# Substitutions in a minibinder against a DUF1801 protein

The target was a DUF1801 domain-containing protein from Chitinophagaceae.

Target sequence: MAKLTQEDLLNIFNELKKIISPYRKGNMHPRIDIQGKYDLWAEKEVEVEGRKMDAVYFCGLIIQSSYVGFYFMPVYARPEMKAELAPELVKCLKGKSCFHMKTADKEMMKHVKDAMKKGYDMYKKMGWY

Starting binder sequence: DDEEEREIERLIDKLGPYSLMFWRAFRRLREKRRAGERLSEEEAEDILEDVVEGEPFFNDPGGYGSPDKMNAMRRLARLLIRMIRRLLRR

Folding the sequences together gives this model.
């Protein structure tokens, strides 16, 4: 199996960031925005499962040694969301919240776009946005 | 025991928005302990996954972390893992 180069990982990161960054709107802001690390936080006071919080994490991207980690809080917060996501994307999910992204092909990017819309809509309905 | 739970809650409060995974893990462990129940291996593994899911915040908490908060995350994870071990049937 050919390993991903740093250039490959950066390309995957950049393509994912193009999909994620348009959600930087309203209360949703990055707390880190550098090469290889990007995130979005709902900068809003909310009550989450009985605790008052000043912000809620939404998602993030971190270049790792052999993949780009796409951390996606909606699928962690509501595991039933997995049934609504494309199976090809779900196969990338390790643990409860991190998709290990190893490709930037257009089909996979469409699945990420769909996941982002679903997660954003979920956050809006929950009052976390 | 009660002192340990208070320390865990204090650490969770210190972490603020970084703490959802730890809070979920702690609630499940606290419920088991207060009910006098033990964890199955499957339950322990599932709870441990919540603790591990805090790792991205632990290593680079969105650029907002401080050494103090990173140390708090590490201590909290250790305390929760210790609680898991005690509740797991040996």
């Amino acid at each position: 199996m050919a390993k991903l180069t740093q250039e490959d990982l950066l390309n995957i990161f950049n393509e994912l960031k193009k999909i994620i960054s348009p959600y930087r709107k309203g209360n949703m802001h990055p707390r880190i925005d550098i090469q290889g690390k990007y995130d979005l936080w709902a900068e809003k006071e909310v009550e989450v499962e009985g605790r008052k919080m000043d912000a809620v994490y939404f998602c993030g991207l971190i270049i790792q040694s052999s993949y780009v980690g796409f951390y996606f809080m909606p699928v962690y917060a509501r595991p039933e969301m997995k049934a609504e996501l494309a199976p090809e994307l779900v196969k990338c999910l390790k643990g409860k919240s991190c998709f290990h992204m190893k490709t930037a092909d257009k089909e996979m990017m469409k699945h990420v776009k769909d996941a982002m819309k679903k997660g954003y809509d979920m956050y809006k309905k929950m009052g976390w946005y | 025991d009660d002192e340990e739970e208070r320390e865990i809650e204090r650490l969770i409060d210190k972490l603020g928005p970084y703490s959802l995974m730890f809070w979920r893990a702690f609630r499940r462990l606290r419920e088991k302990r207060r009910a006098g129940e033990r964890l199955s291996e499957e339950e322990a593994e599932d709870i441990l996954e919540d603790v591990v899911e805090g790792e991205p915040f632990f290593n680079d908490p969105g650029g907002y972390g401080s050494p103090d908060k990173m140390n708090a995350m590490r201590r909290l994870a250790r305390l929760l893992i210790r609680m898991i071990r005690r509740l797991l049937r040996r």

Every structure and every effect on binding described here was predicted computationally rather than measured.

## Step 1

With Ile12→Leu/Tyr64→Gly, the modelled interface was essentially unchanged, and the starting design remained the parent sequence. In the binder's first helix, leucine lay against target Arg51 just as its isomer had. Loop position 64 made no lasting target contact with or without its ring.

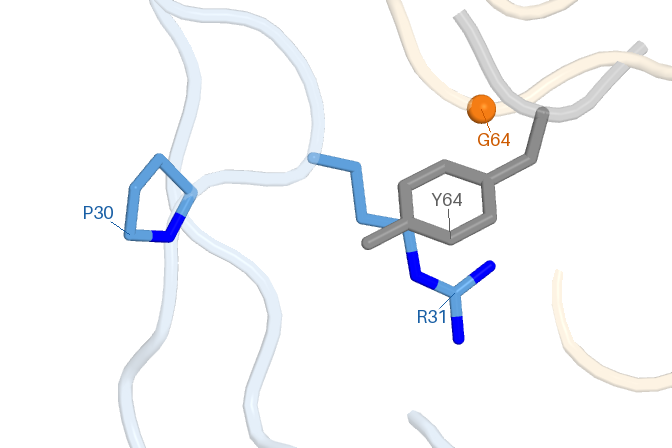
Tyr64→Gly near target Pro30 and Arg31, with the old side chain in gray, the new in orange and target residues in blue. The close-ups each come from a single predicted structure, whose polar contacts are dashed; the text goes by what most predictions agree on, which may be fewer bonds.

## Step 2

Asp50→Glu/Phe57→Lys, both in the binder's third helix, left the modelled interface about level and was not kept. The longer Glu50 still hydrogen-bonded to target Tyr76 but lost the salt bridge to target Lys96. Position 57 moved from target Tyr57 to Tyr71. Binder Tyr64 newly reached target Trp41, perhaps offsetting the losses.

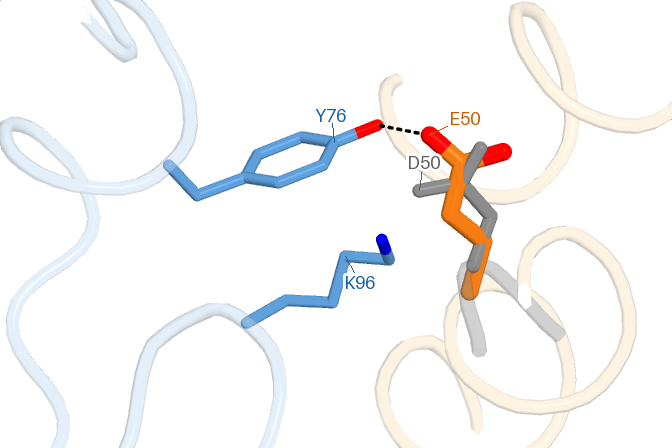
Asp50→Glu with target Tyr76 and Lys96.

## Step 3

Ser19→Phe, in the second helix, made no appreciable difference to the modelled interface and was dropped. Serine had only grazed target Arg51 and Met53, whereas the ring rested on both and on Val48. Binder Leu20 lost Val48, however, so one contact may simply have replaced another.

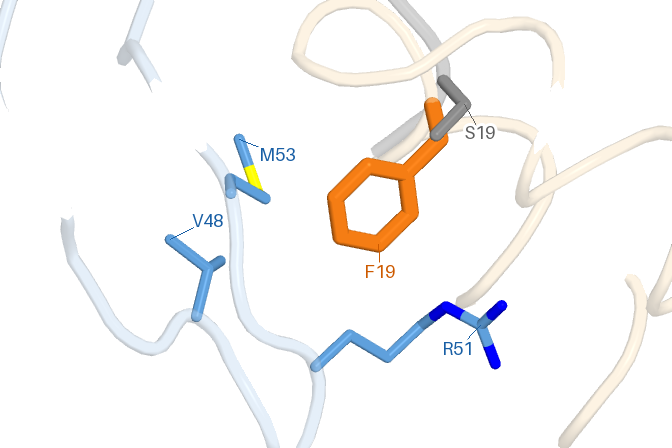
Ser19→Phe with target Val48, Arg51 and Met53.

## Step 4

The modelled interface deteriorated with Leu20→Lys/Arg24→Met in the second helix, and the parent sequence stayed. Leu20 had touched target Val48 and Tyr76, while Arg24 had paired with target Glu49 and hydrogen-bonded to the backbone of Tyr76 and Ala77. The variant could not be placed reliably. A charge in a hydrophobic site or the loss of arginine's polar bonds could each have been responsible.

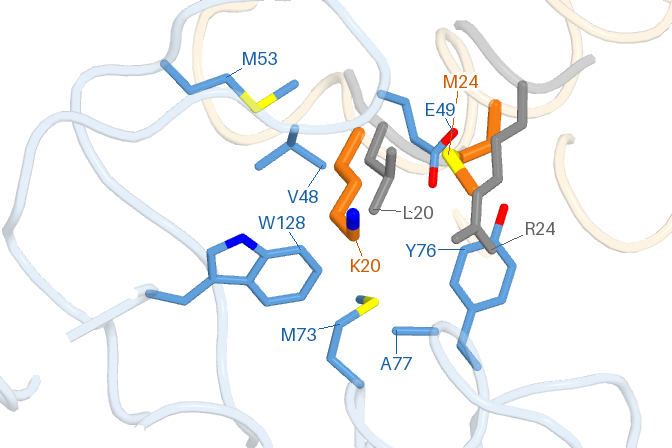
Leu20→Lys/Arg24→Met with target residues including Val48, Glu49, Tyr76 and Ala77.

## Step 5

Leu20→Trp, in the second helix, greatly improved the modelled interface, and this variant became the parent sequence. Tryptophan retained target Val48 and Tyr76, extended to Val56, Met73, Ala77 and Trp128, and both touched and hydrogen-bonded to target Glu49. The indole probably filled a hydrophobic pocket too large for leucine while offering a hydrogen-bond donor. Nearby, binder Arg27 exchanged its salt bridge with target Glu49 for a bond to that residue's backbone.

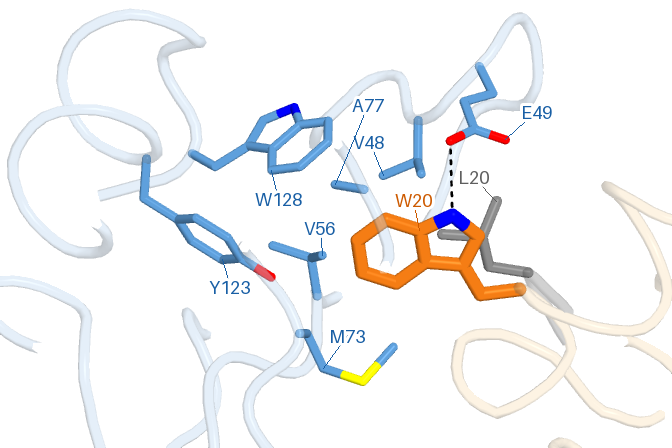
Leu20→Trp with target residues including Val48, Glu49, Val56, Met73 and Trp128.

## Step 6

After Glu53→His in the third helix, the modelled interface held roughly steady, and the substitution was set aside. Glutamate had touched target Gly95 and hydrogen-bonded to Ser97 and the Lys96 backbone. Histidine made no stable contact, suggesting that those bonds contributed little overall.

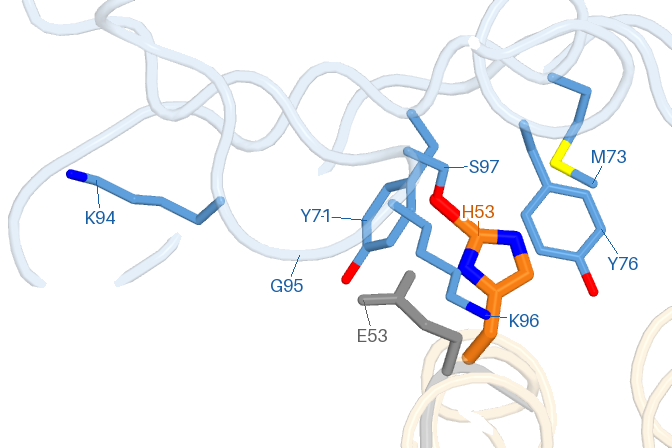
Glu53→His with target residues including Gly95, Lys96 and Ser97.

## Step 7

Glu9→Met, in the first helix, had no clear effect on the modelled interface and was not retained. Glutamate had merely brushed target Arg51 and methionine did not engage the target, so little was apparently at stake. Binder Ser19 picked up a hydrogen bond to Arg51.

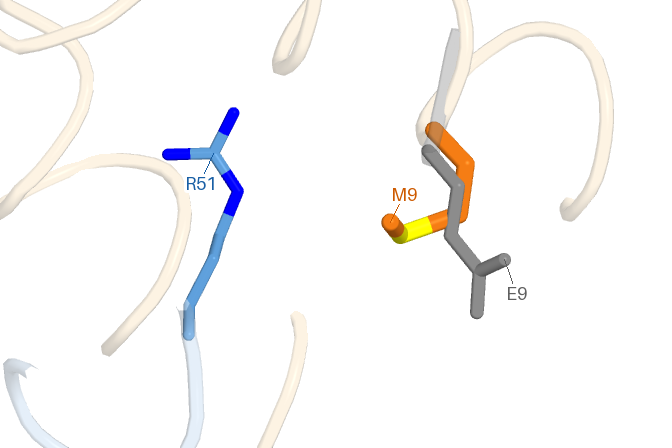
Glu9→Met with target Arg51.

## Step 8

Glu9→Ser/Asp50→Glu, in the first and third helices, caused the modelled interface to deteriorate and was discarded. Ser9 was out of contact, and Glu50 again held target Tyr76 without a salt bridge to Lys96. Binder Trp20 and Trp23 also lost their hydrogen bonds to target Glu49, although binder Arg27 regained its salt bridge there. The disturbance around Trp20 may have mattered, but neither substitution could be blamed alone.

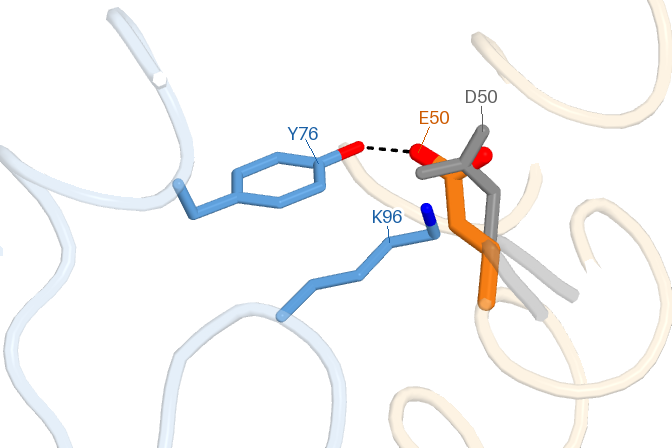
Asp50→Glu with target Tyr76 and Lys96.

## Step 9

The modelled interface hardly changed with Phe57→Tyr in the third helix, so phenylalanine stayed. Its ring had leaned on target Tyr57, whereas the more polar replacement found no steady partner. That contact therefore seemed dispensable.

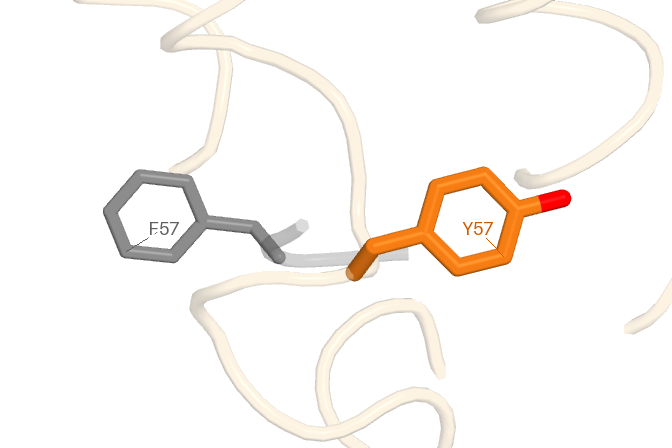
Phe57→Tyr, with the old binder laid onto the new pose and no target residue close enough to be drawn.

## Step 10

With Pro17→Leu, in the loop before the second helix, the modelled interface deteriorated sharply, and proline was kept. Proline had sat against target Ala55. Leucine reached Trp41 and Asp54 as well, but neighbouring binder Tyr18 lost its hydrogen bond to target Arg31. Proline's rigid ring probably set the local backbone shape, which the extra contacts could not replace.

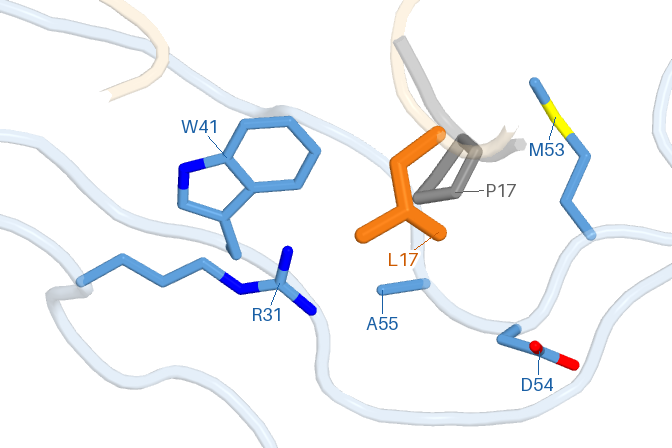
Pro17→Leu with target Arg31, Trp41, Met53, Asp54 and Ala55.

## Step 11

Glu9→Asp/Arg24→Tyr, in the first and second helices, brought a large deterioration of the modelled interface and was rejected. No dependable arrangement of the complex emerged. Glu9 had been peripheral, so the likelier cause was the loss of Arg24, whose salt bridge to target Glu49 tyrosine could not reproduce.

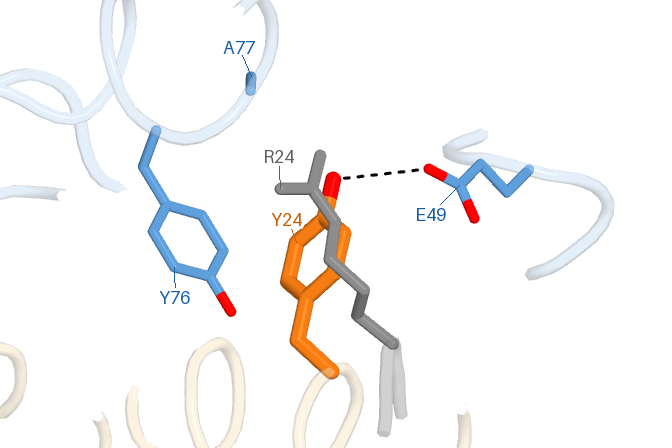
Arg24→Tyr with target Glu49, Tyr76 and Ala77.

## Step 12

Glu49→Arg, in the binder's third helix, left the modelled interface much as it was, and the parent sequence stood. Glutamate had lain along target Gly95 and Lys96, and arginine kept only Lys96. The tolerated charge reversal suggested that this contact did not rely on electrostatic attraction.

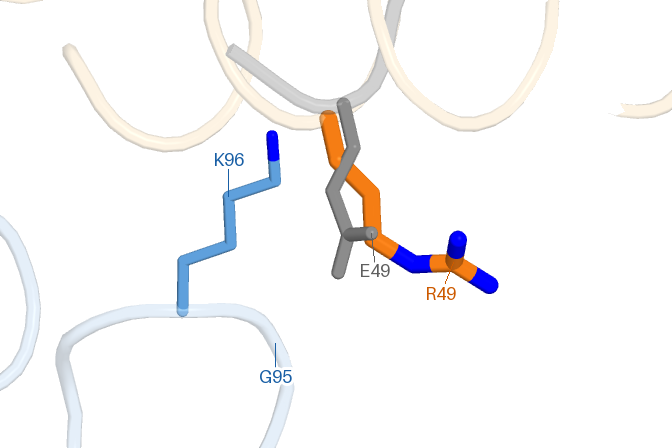
Binder Glu49→Arg with target Gly95 and Lys96.

## Step 13

Under Ser19→Met/Met21→Phe in the second helix, the modelled interface deteriorated, and neither substitution was carried forward. Met19 added contact with target Arg51 and Met53, while Phe21 met target Met73 and Tyr76 just as methionine had. The contacts did not explain the decline, though a rigid ring may have fitted less well than flexible Met21.

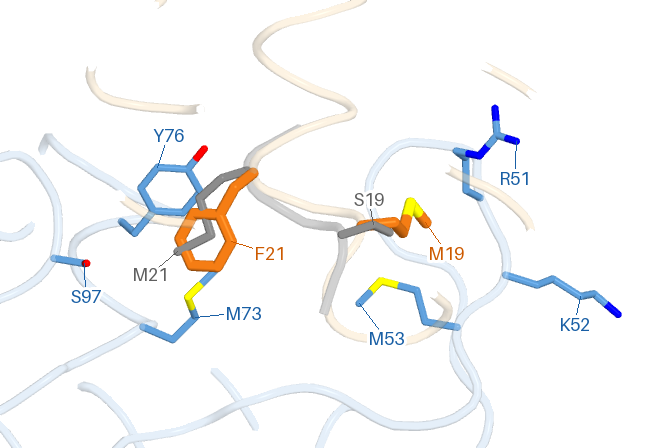
Ser19→Met/Met21→Phe with target residues including Arg51, Met53, Met73 and Tyr76.

## Step 14

The modelled interface improved greatly with Ile12→Leu/Pro61→Phe, and both entered the parent sequence. Leu12 kept the first helix's contact with target Arg51, which also gained a salt bridge from binder Glu9. In the third helix, Pro61 had made no lasting contact, but phenylalanine settled against target Lys37, Asp39, Tyr57, Gly60, Ile62 and Tyr71. Binder Phe57 and Asp60 gained contacts alongside it.

Covering this face of the target's strands with an aromatic ring was the probable source of the gain, since Leu12 had brought no evident benefit in step 1. Phe61 was not tested alone, however.

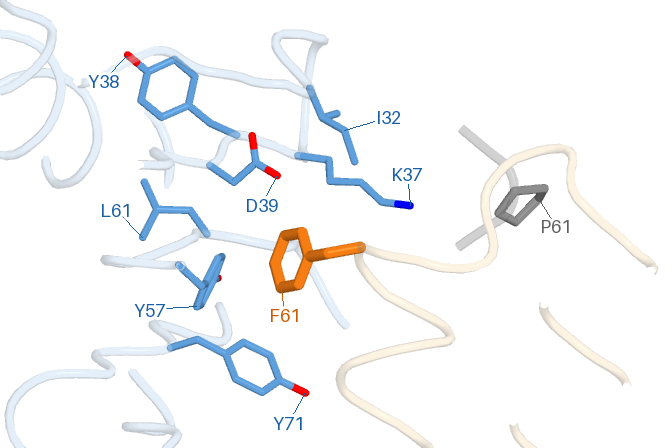
Pro61→Phe with target residues including Lys37, Asp39, Tyr57 and Tyr71, the old binder laid onto the new pose.

## Step 15

Arg27→Tyr/Arg28→Leu, in the second helix, made the modelled interface deteriorate and was not adopted. Arg27 had hydrogen-bonded to the backbone of target Glu49, and Arg28 had been close to the like charge of target Lys96. Neither replacement held the target, and binder Glu9 lost its salt bridge. Any relief from repulsion was apparently outweighed.

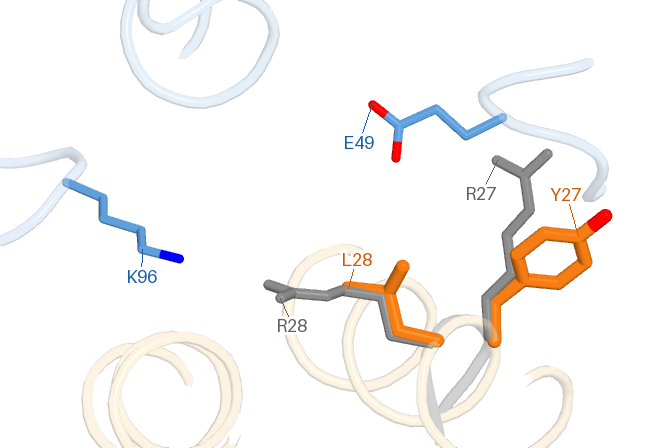
Arg27→Tyr/Arg28→Leu with target Glu49 and Lys96.

## Step 16

With Arg27→Tyr/Phe57→Ala, in the second and third helices, the modelled interface deteriorated, leaving the parent sequence in place. Tyr27 hydrogen-bonded to target Arg51 in place of Glu49, and binder Trp20 and Trp23 also lost their bonds to target Glu49. Ala57 kept target Tyr71 but gave up Tyr57. Both variants lacking Arg27 had thus declined, implicating it without isolating it.

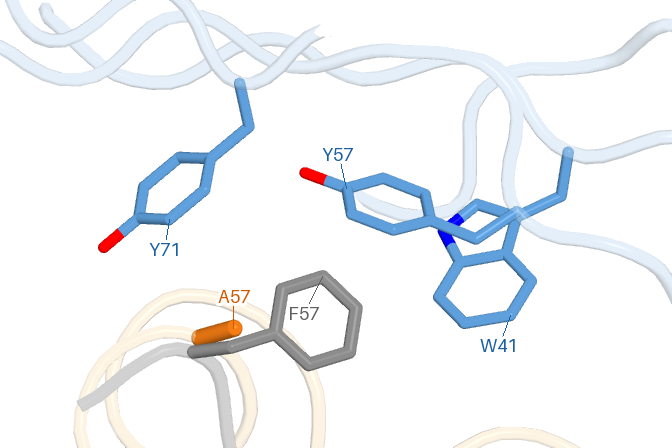
Phe57→Ala with target Trp41, Tyr57 and Tyr71.

## Step 17

Glu49→Gln, in the binder's third helix, neither helped nor harmed the modelled interface noticeably and was left out. The neutral amide lay against target Lys96 as the acid had, again suggesting that charge mattered little here.

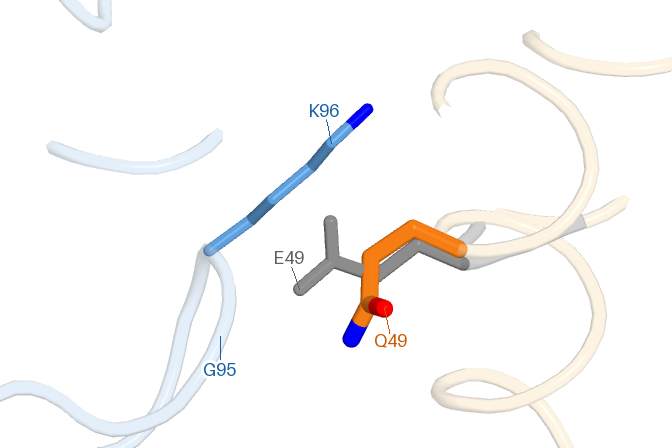
Binder Glu49→Gln with target Gly95 and Lys96.

## Step 18

Following Asp13→Asn/Phe61→Trp, in the first and third helices, the modelled interface remained comparable, and the parent sequence was retained. Trp61 kept phenylalanine's partners, added target Ile32, Tyr38 and Leu61, and hydrogen-bonded to target Tyr57. Uncharged Asn13 gave up the salt bridge to target Arg51, as did binder Glu9. A gain at one site may have cancelled a loss at the other.

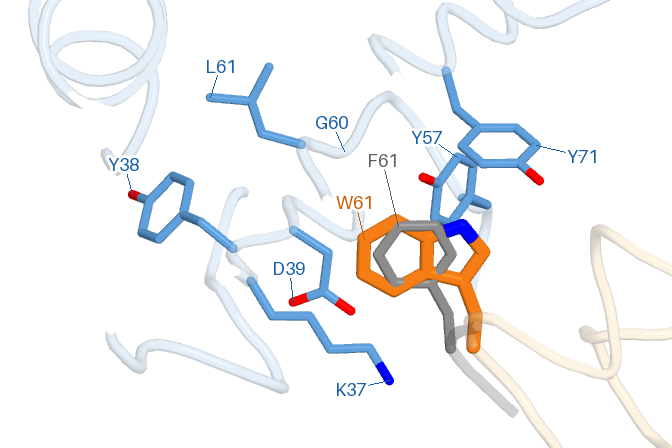
Phe61→Trp with target residues including Lys37, Tyr38, Asp39, Tyr57 and Tyr71.

## Step 19

Arg24→Gln, in the second helix, led the modelled interface to deteriorate and was not kept. Glutamine still touched target Tyr76 but lost the salt bridge to target Glu49 and the backbone bonds to Tyr76 and Ala77. Binder Trp20 also lost hold of target Glu49. This lone substitution suggested that arginine's reach and charge were needed, consistent with steps 4 and 11.

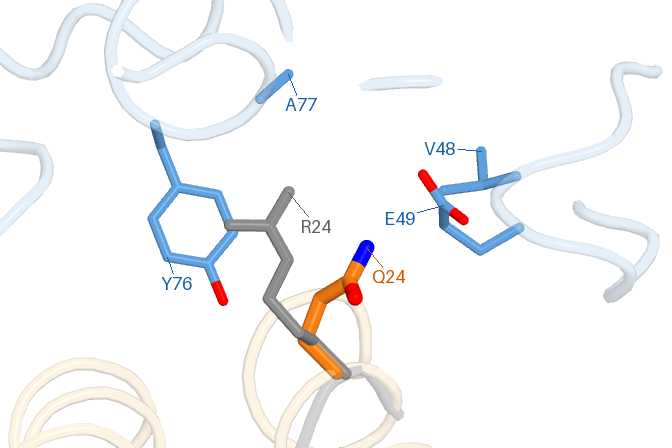
Arg24→Gln with target Val48, Glu49, Tyr76 and Ala77.

## What the predictions favored

The best design came from step 14 and carried Ile12→Leu/Leu20→Trp/Pro61→Phe. Its modelled interface was confidently predicted and greatly improved over the start.

Final binder sequence: DDEEEREIERLLDKLGPYSWMFWRAFRRLREKRRAGERLSEEEAEDILEDVVEGEPFFNDFGGYGSPDKMNAMRRLARLLIRMIRRLLRR

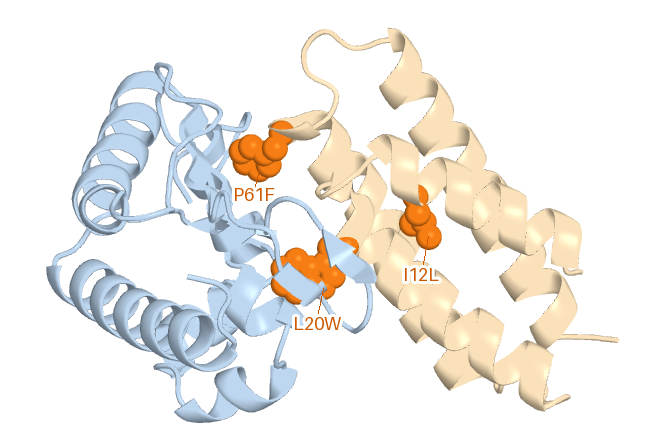
The final complex, with the target in pale blue, the binder in pale orange and side chains that differ from the start as orange spheres.

The predictions favored aromatic side chains at two binder positions: tryptophan at 20, among target Val48, Val56, Met73, Tyr76 and Trp128, and phenylalanine or possibly tryptophan at 61, against target Tyr57, Ile62 and Tyr71. They also favored rigid Pro17 before the second helix and long, positively charged Arg24 linking target Glu49 to the backbone of Tyr76 and Ala77. Support for keeping binder Arg27, Met21 and Asp50 was weaker, coming only from paired substitutions.

Binder positions 9, 19, 49, 53 and 57 tolerated the single substitutions tried, and extra contacts alone did not ensure a gain. The predictions argued most clearly against replacing Pro17 or Arg24, and suggested avoiding substitutions that loosen the hydrogen bonds around target Glu49.